The target is the DUF7344 domain-containing protein from Halopiger.

Target sequence: MNTAEALTLLADTDRRRAVAALLETETTTIDALSERLADARRQDDAGVESDADRFERTKIGLIHDHLPRLADHGVLEYDARNGDVVLEDASDLEPYLAVDETTVSIAPQNE

Starting binder sequence: NRIVRELEEVLDFLDKQFEKAKDDMSPEDQAKLKEILDKLKKAIRDAIKDIKKHHHHISLKEQEKILLKFAPLALQFVLQLDAAKIKRAKELHQ

Computed backbone of the complex, before any changes:
Amino acid sequence: MNTAEALTLLADTDRRRAVAALLETETTTIDALSERLADARRQDDAGVESDADRFERTKIGLIHDHLPRLADHGVLEYDARNGDVVLEDASDLEPYLAVDETTVSIAPQNE
Amino acid sequence: NRIVRELEEVLDFLDKQFEKAKDDMSPEDQAKLKEILDKLKKAIRDAIKDIKKHHHHISLKEQEKILLKFAPLALQFVLQLDAAKIKRAKELHQ
């Protein structure tokens, strides 16, 4: 996977967080992953969306966009029928997951 | 040259990410992030020029180190775009 492809996969906050979660657990379910991502979004959120709506929107995005896209690049396998998600190969993405979101600011970056 | 091509794709990636996010942030944050974007793109373009100028003296391994320097910075920029969008969303709901 080339650099621009890796960056594009990790540009989406939910995809980036999903890969990070799978590196910790290696296996999970779509529901467990959706709950974890929705919880993280709650902290970023202005508080407009209910917990149930946030979970459902997150799950829809995982099933219809993020999991298929990650699977197409060989990062994970998933079964939408039984809800299993299994990490396969995130080696091309791992270097970028060291970028710490908690230290990111709007301040200027160096050249 | 493969490394030059990948660096050019990083430039395109940065433009696409900024264009997607710019209307979801305050005008002040848009201007700040545009300045950061322009500085990062200039640094990448200067590195491309250096690789093209000195390709007989810079090993492929050294060229790959240049790519690995800029790729994480490109992702960090995307995280800054996300932070600006979250900040704007919070301002609109206060």

All structures and binding outcomes described here are computational predictions, and none has been measured.

## Variant 1: positions 71 and 75

In the binder's third helix, Ala71 changes to Gly and Leu75 to Met. Computed binding goes up over the starting design, and this variant becomes the reference, the design on which later changes are made and judged.

Leu75 rests against the target's Leu10 and Tyr96. Methionine keeps both and extends to Leu7, Arg16 and Val99, while binder Ala74 also meets Leu7. Gly71 gives up alanine's firm contact with Tyr96. The longer, flexible methionine plausibly fills this mostly nonpolar patch better, although the two changes are not tested separately.

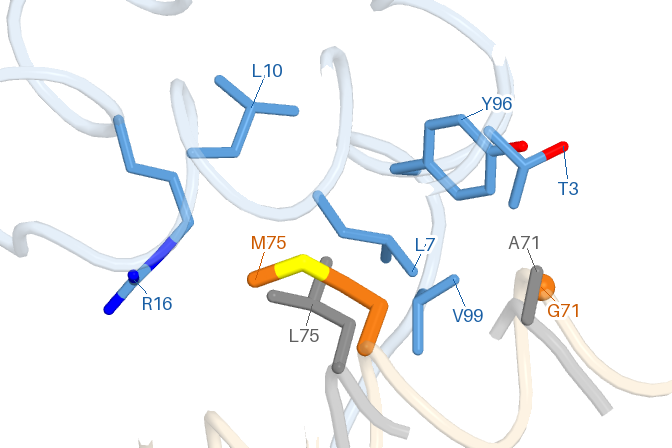
Leu75 to Met and Ala71 to Gly near target Leu7, Leu10, Tyr96 and Val99, with old side chains in gray, new ones in orange and target residues in blue. Dashes in these pictures mark polar contacts in a single prediction; the text counts only contacts that most of the models share.

## Variant 2: positions 13 and 79

Phe13, in the binder's first helix, changes to Ser, and Leu79, in the third, to Trp. Predicted affinity decreases sharply, so the reference stays.

The phenylalanine ring covers target Leu7, Thr8 and Ala11, whereas little serine only grazes that helix. Trp79 keeps leucine's contact with target Arg16 but trades Val99 for Glu101, and the binder shifts on the target. Lost nonpolar cover at 13, excess bulk at 79, or both could be responsible.

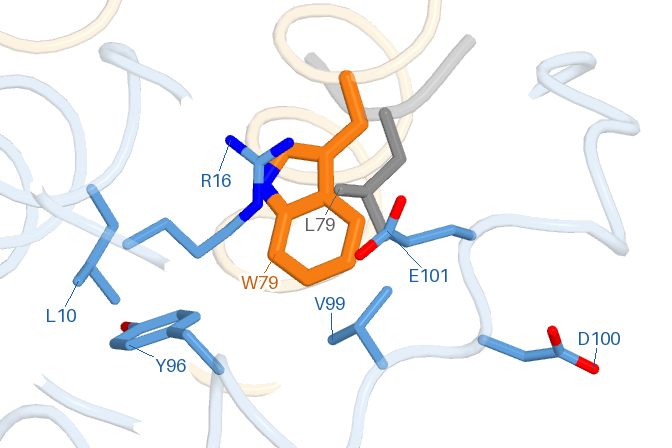
Leu79 to Trp, with target Arg16, Val99 and Glu101.

## Variant 3: position 70

Phe70 changes to Tyr in the binder's third helix. Computed binding is essentially unchanged, and the change is not kept. Neither ring makes a lasting contact with the target, so the added hydroxyl appears to have no partner there.

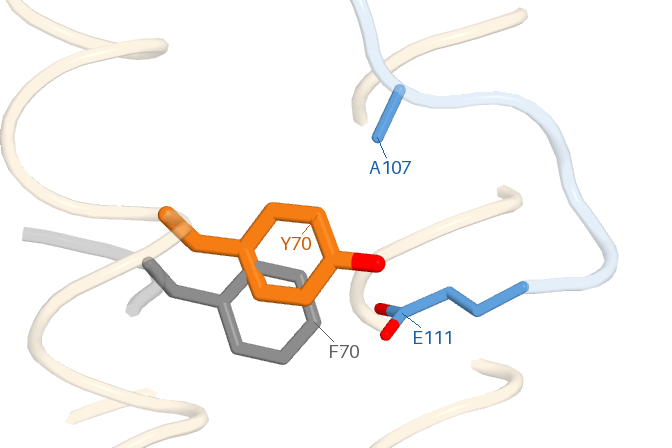
Phe70 to Tyr, with target Ala107 and Glu111.

## Variant 4: position 72

Pro72, also in the binder's third helix, changes to Lys. Predicted affinity increases, making this the new reference, with Gly71, Met75 and Lys72 all carried forward.

Proline touches only target Tyr96, while lysine lies along Pro95, Tyr96 and Val99. Nearby, binder Leu68 gains contact with Pro95 and Tyr96, and binder Leu73 with Val104. No salt bridge appears, so lysine's long hydrocarbon stem is a likelier contributor than its charge. Removing proline, which cannot donate a backbone hydrogen bond, may also let the helix settle more comfortably.

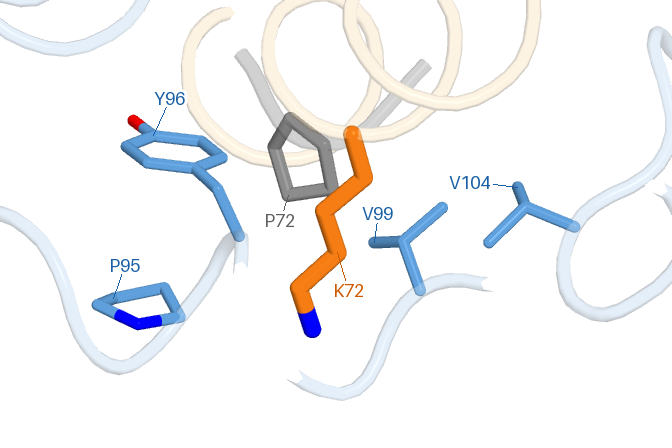
Pro72 to Lys, with target Pro95, Tyr96, Val99 and Val104.

## Variant 5: positions 13 and 75

The binder's Phe13 changes to Leu and Met75 to Arg. Computed binding goes down steeply, and both are discarded.

Leu13 holds on to target Leu7 but misses Thr8 and Ala11. Arg75 keeps methionine's neighbors and adds a hydrogen bond to the backbone of target Leu10, yet it brings a positive charge into a largely nonpolar site, close to the target's positive Arg16. Repulsion and the cost of burying charge could outweigh that bond, though the smaller residue at 13 may share the blame.

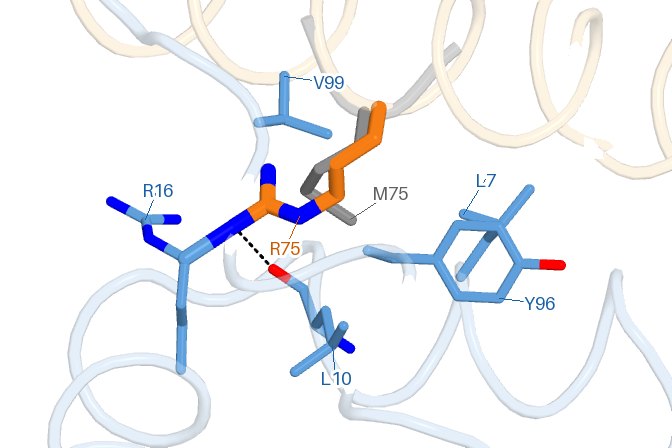
Met75 to Arg, with target Leu7, Leu10, Arg16, Tyr96 and Val99.

## Variant 6: positions 73 and 83

In the binder's third helix, Leu73 changes to Gln and Ala83 to Glu. Predicted affinity holds about level, and the reference stands.

Leu73 lies against the target's loop residues Val104, Ser105 and Ile106, and glutamine lets go of them. Position 83 is marginal with either side chain. Binder Gln76 and Gln80 also lose their hydrogen bonds to the backbone of target Glu101. That so much can go at little cost suggests this loop contributes only modestly.

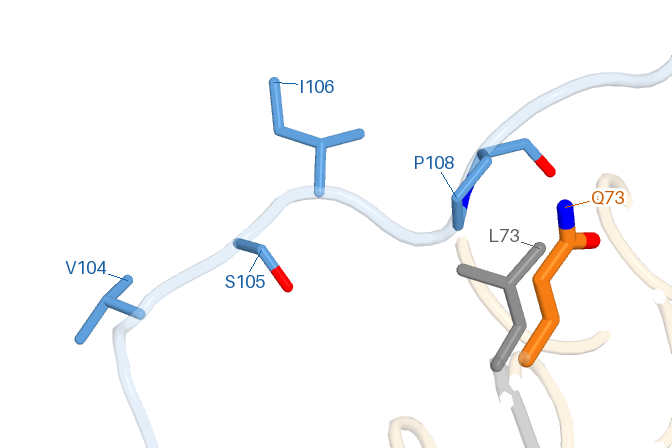
Leu73 to Gln, with target Val104, Ser105 and Ile106.

## Variant 7: position 13

The binder's Phe13 changes to Lys. Computed binding goes down, so phenylalanine stays.

Lysine touches target Ala4 and hydrogen bonds to Thr8, but abandons Leu7 and Ala11. Some distant loop contacts also slip. Because this change comes alone, it shows that position 13 matters in its own right. A broad nonpolar ring seems to suit this helix face better than a slender chain with a polar tip.

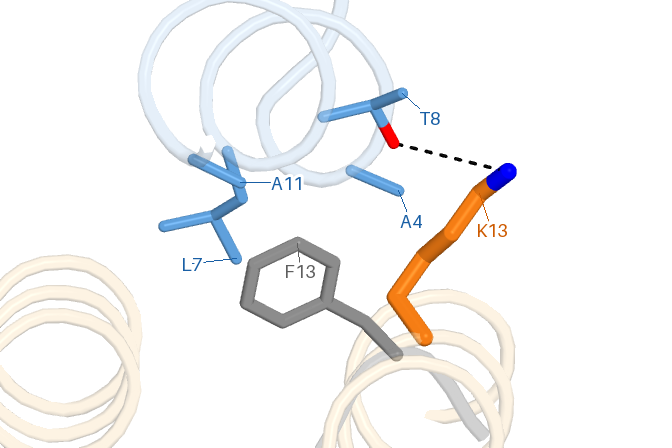
Phe13 to Lys, with target Ala4, Leu7, Thr8 and Ala11.

## Variant 8: positions 6 and 40

Glu6, in the binder's first helix, changes to Tyr, and Leu40, in the second, to Phe. Predicted affinity decreases, and neither is kept.

Glu6 hydrogen bonds to both the backbone and side chain of target Thr3, near the start of a helix, where exposed backbone NH groups welcome a carboxylate. Tyrosine loses these bonds and retains only the contact with Asn2. Phe40 loses leucine's faint touch on target Ile106, and binder Leu73 leaves the same loop. The missing bonds may contribute, but their effect cannot be separated from that of Phe40.

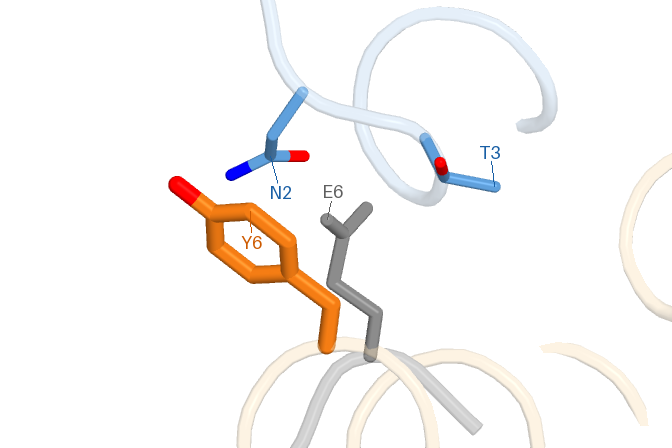
Glu6 to Tyr, with target Asn2 and Thr3.

## Variant 9: position 76

Gln76, in the binder's third helix, changes to Asn. Computed binding stays much the same, as does the reference.

Glutamine hydrogen bonds to the backbone of target Glu101 and Val104. The shorter asparagine makes neither bond and leans on Val99, while binder Leu79 and Gln80 pick up Val104. The loop seems able to exchange one set of contacts for another.

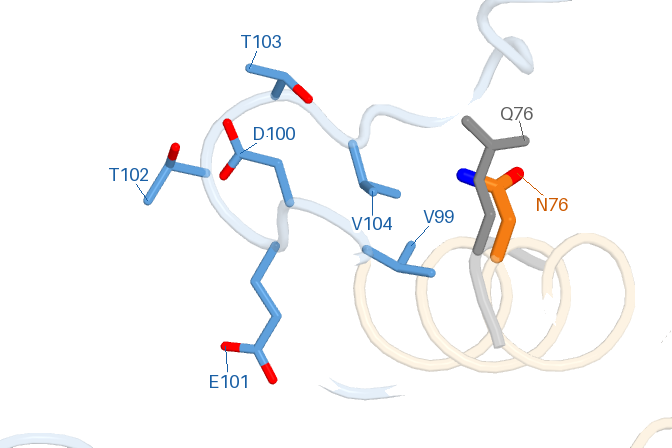
Gln76 to Asn, with target Val99, Glu101 and Val104.

## Variant 10: positions 73 and 76

The binder's Leu73 changes to Phe and Gln76 to Arg. There is no clear change in predicted affinity, and the pair is dropped.

Phe73 leaves target Val104, Ser105 and Ile106 for Glu111 at the end of the chain. Arg76 gives up glutamine's backbone bonds, touches target Val99 and hydrogen bonds to Gln109. New contacts with a probably mobile tail appear to be worth no more than the ones they replace.

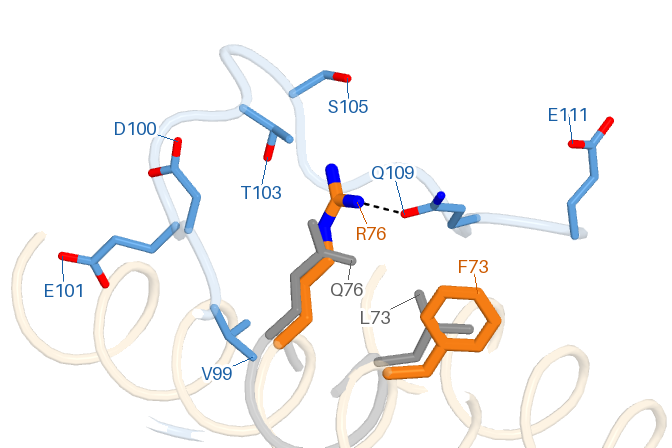
Gln76 to Arg and Leu73 to Phe, with target Val99, Glu101, Gln109 and Glu111.

## Variant 11: positions 46 and 76

Asp46, in the binder's second helix, changes to Leu, and Gln76 to Glu. Computed binding hardly moves, so the reference is retained.

Position 46 has no stable contact with the target before or after. Glu76 loses the bonds to the target's Glu101 and Val104 backbone and only brushes Val99, Val104 and Gln109. Even a negative charge seems tolerated beside this acidic loop, perhaps because it can stay in water.

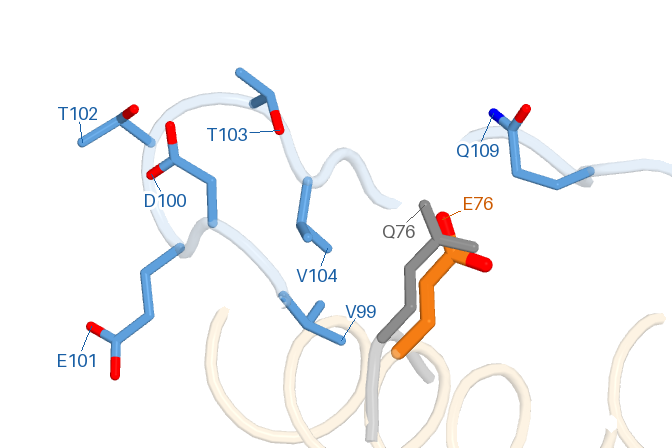
Gln76 to Glu, with target Val99, Glu101, Val104 and Gln109.

## Variant 12: position 70

The binder's Phe70 changes to Tyr again, now with Lys72 present. Predicted affinity remains about the same, and the change is set aside. The ring still has no steady partner on the target. Binder Leu73 and Gln76 lose some loop contacts, again at no evident cost.

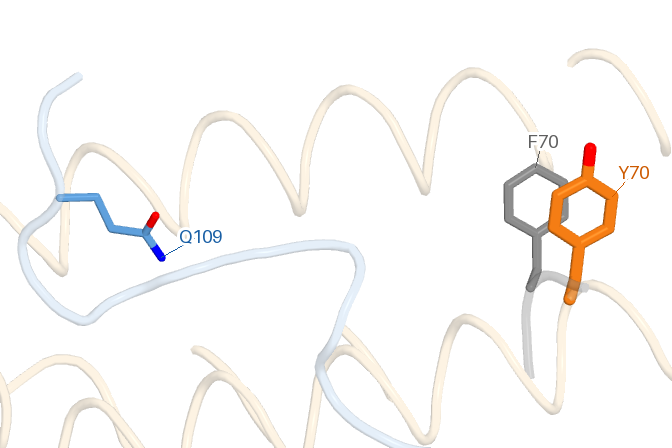
Phe70 to Tyr, with target Gln109.

## Variant 13: position 76

The binder's Gln76 changes to Arg, this time alone. Computed binding is on a par with the reference, which stays in place.

Arginine loses the backbone bonds and skims target Val99, Val104 and Gln109. The binder shifts, with its Leu73 releasing the loop and its Leu79 and Gln80 meeting target Val104. Neutral, negative and positive side chains now all fare alike at 76, suggesting that glutamine's bonds are dispensable.

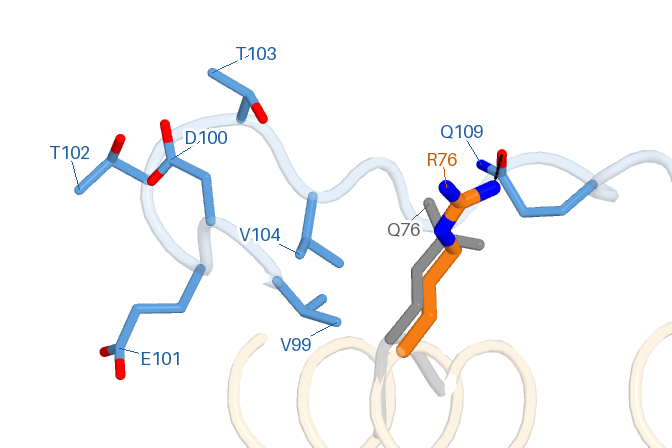
Gln76 to Arg, with target Val99, Glu101, Val104 and Gln109.

## Variant 14: positions 43 and 83

Ala43, in the binder's second helix, changes to Phe, and Ala83, in the third, to Val. Predicted affinity neither increases nor decreases appreciably, and both alanines remain.

Ala43 is just within reach of target Ile106, but the larger ring finds no lasting contact. Val83 presses more firmly on target Glu101, while binder Leu67 and Val78 lose touch with target Thr3 and Ala11. Extra nonpolar bulk at the rim seems to add little.

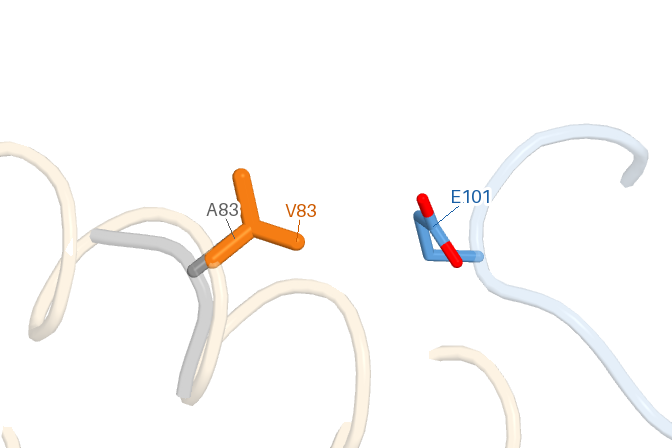
Ala83 to Val, with target Glu101.

## Variant 15: positions 10 and 13

In the binder's first helix, Val10 changes to Ser and Phe13 to Gln. Computed binding goes down by a large margin, and neither is adopted.

Valine and phenylalanine both cover target Leu7. Ser10 merely grazes it, and Gln13 swaps the ring's broad contact for a hydrogen bond to target Thr8. As with Lys13, that bond appears a poor substitute. The drop is larger here, which may reflect losing valine as well, though position 10 is not tested alone.

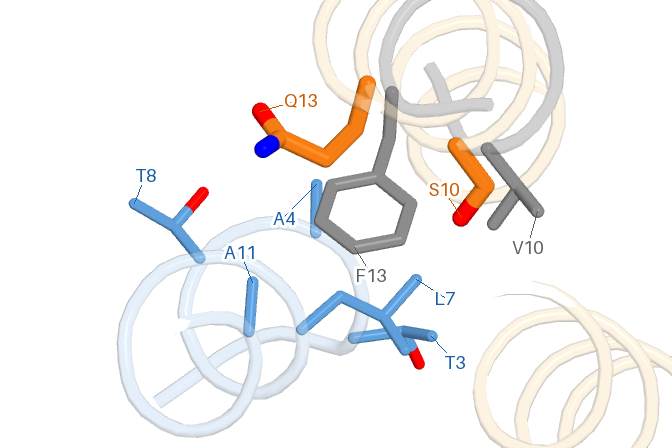
Phe13 to Gln and Val10 to Ser, with target Thr3, Leu7, Thr8 and Ala11.

## Variant 16: position 67

Leu67 changes to Met in the binder's third helix. Predicted affinity is little altered, and the reference is kept.

Both side chains sit against target Thr3, as might be expected of a conservative swap. Binder Glu6, however, loses its hydrogen bonds to Thr3 without a clear penalty. Those bonds alone may therefore not explain the decrease in variant 8.

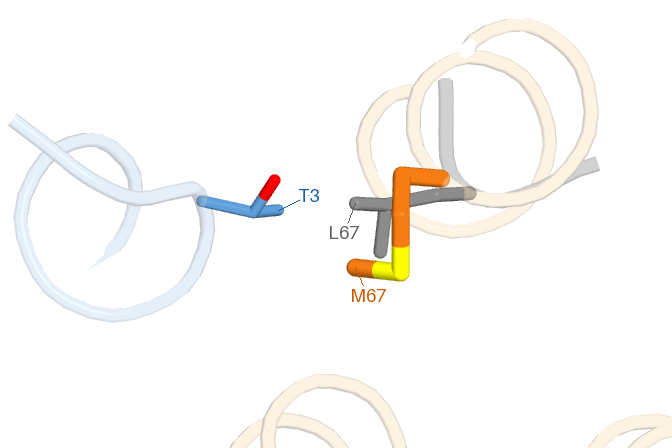
Leu67 to Met, with target Thr3.

## What this target asks of a binder

The best design is variant 4, which combines Ala71 to Gly, Pro72 to Lys and Leu75 to Met. Its predicted affinity is far above that of the starting design, and its interface is modelled with confidence.

Final binder sequence: NRIVRELEEVLDFLDKQFEKAKDDMSPEDQAKLKEILDKLKKAIRDAIKDIKKHHHHISLKEQEKILLKFGKLAMQFVLQLDAAKIKRAKELHQ

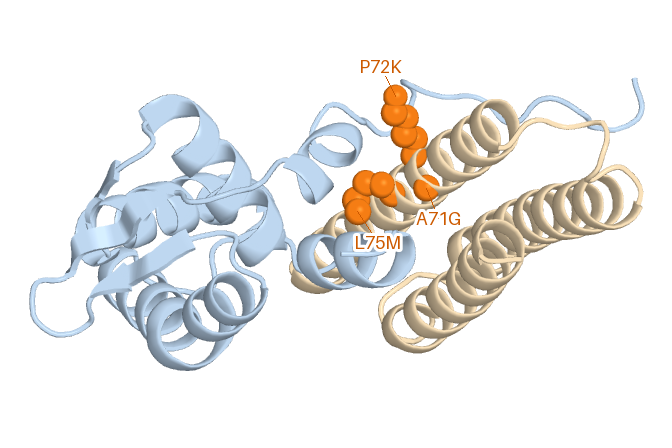
The whole final complex, with the target in pale blue, the binder in pale orange and side chains that differ from the start as orange spheres.

The predictions favor continuous nonpolar cover of the target's Leu7, Leu10, Ala11, Pro95, Tyr96 and Val99. On the binder's first helix, that means an aromatic ring at 13, supported by Val10, since every variant lacking Phe13 fares worse. On the third, it means a flexible, uncharged side chain such as Met at 75 and a long one such as Lys in place of proline at 72, with Leu68 and Leu79 alongside.

Around this core, binder Glu6 hydrogen bonds to target Thr3, and binder Asp82 bonds to target Thr13 and forms a salt bridge with Arg16. Both are reasonable to keep, although the evidence for Glu6 is mixed and Asp82 is untested. Binder positions 43, 46, 67, 70, 73, 76 and 83 tolerate the changes tried but yield no computed gain.

Above all, the predictions argue against small or polar residues at binder position 13, even ones that add a hydrogen bond. On weaker evidence from paired changes, they also discourage a polar residue at 10, a bulky ring at 79, and a positive charge at 75 beside the target's Arg16.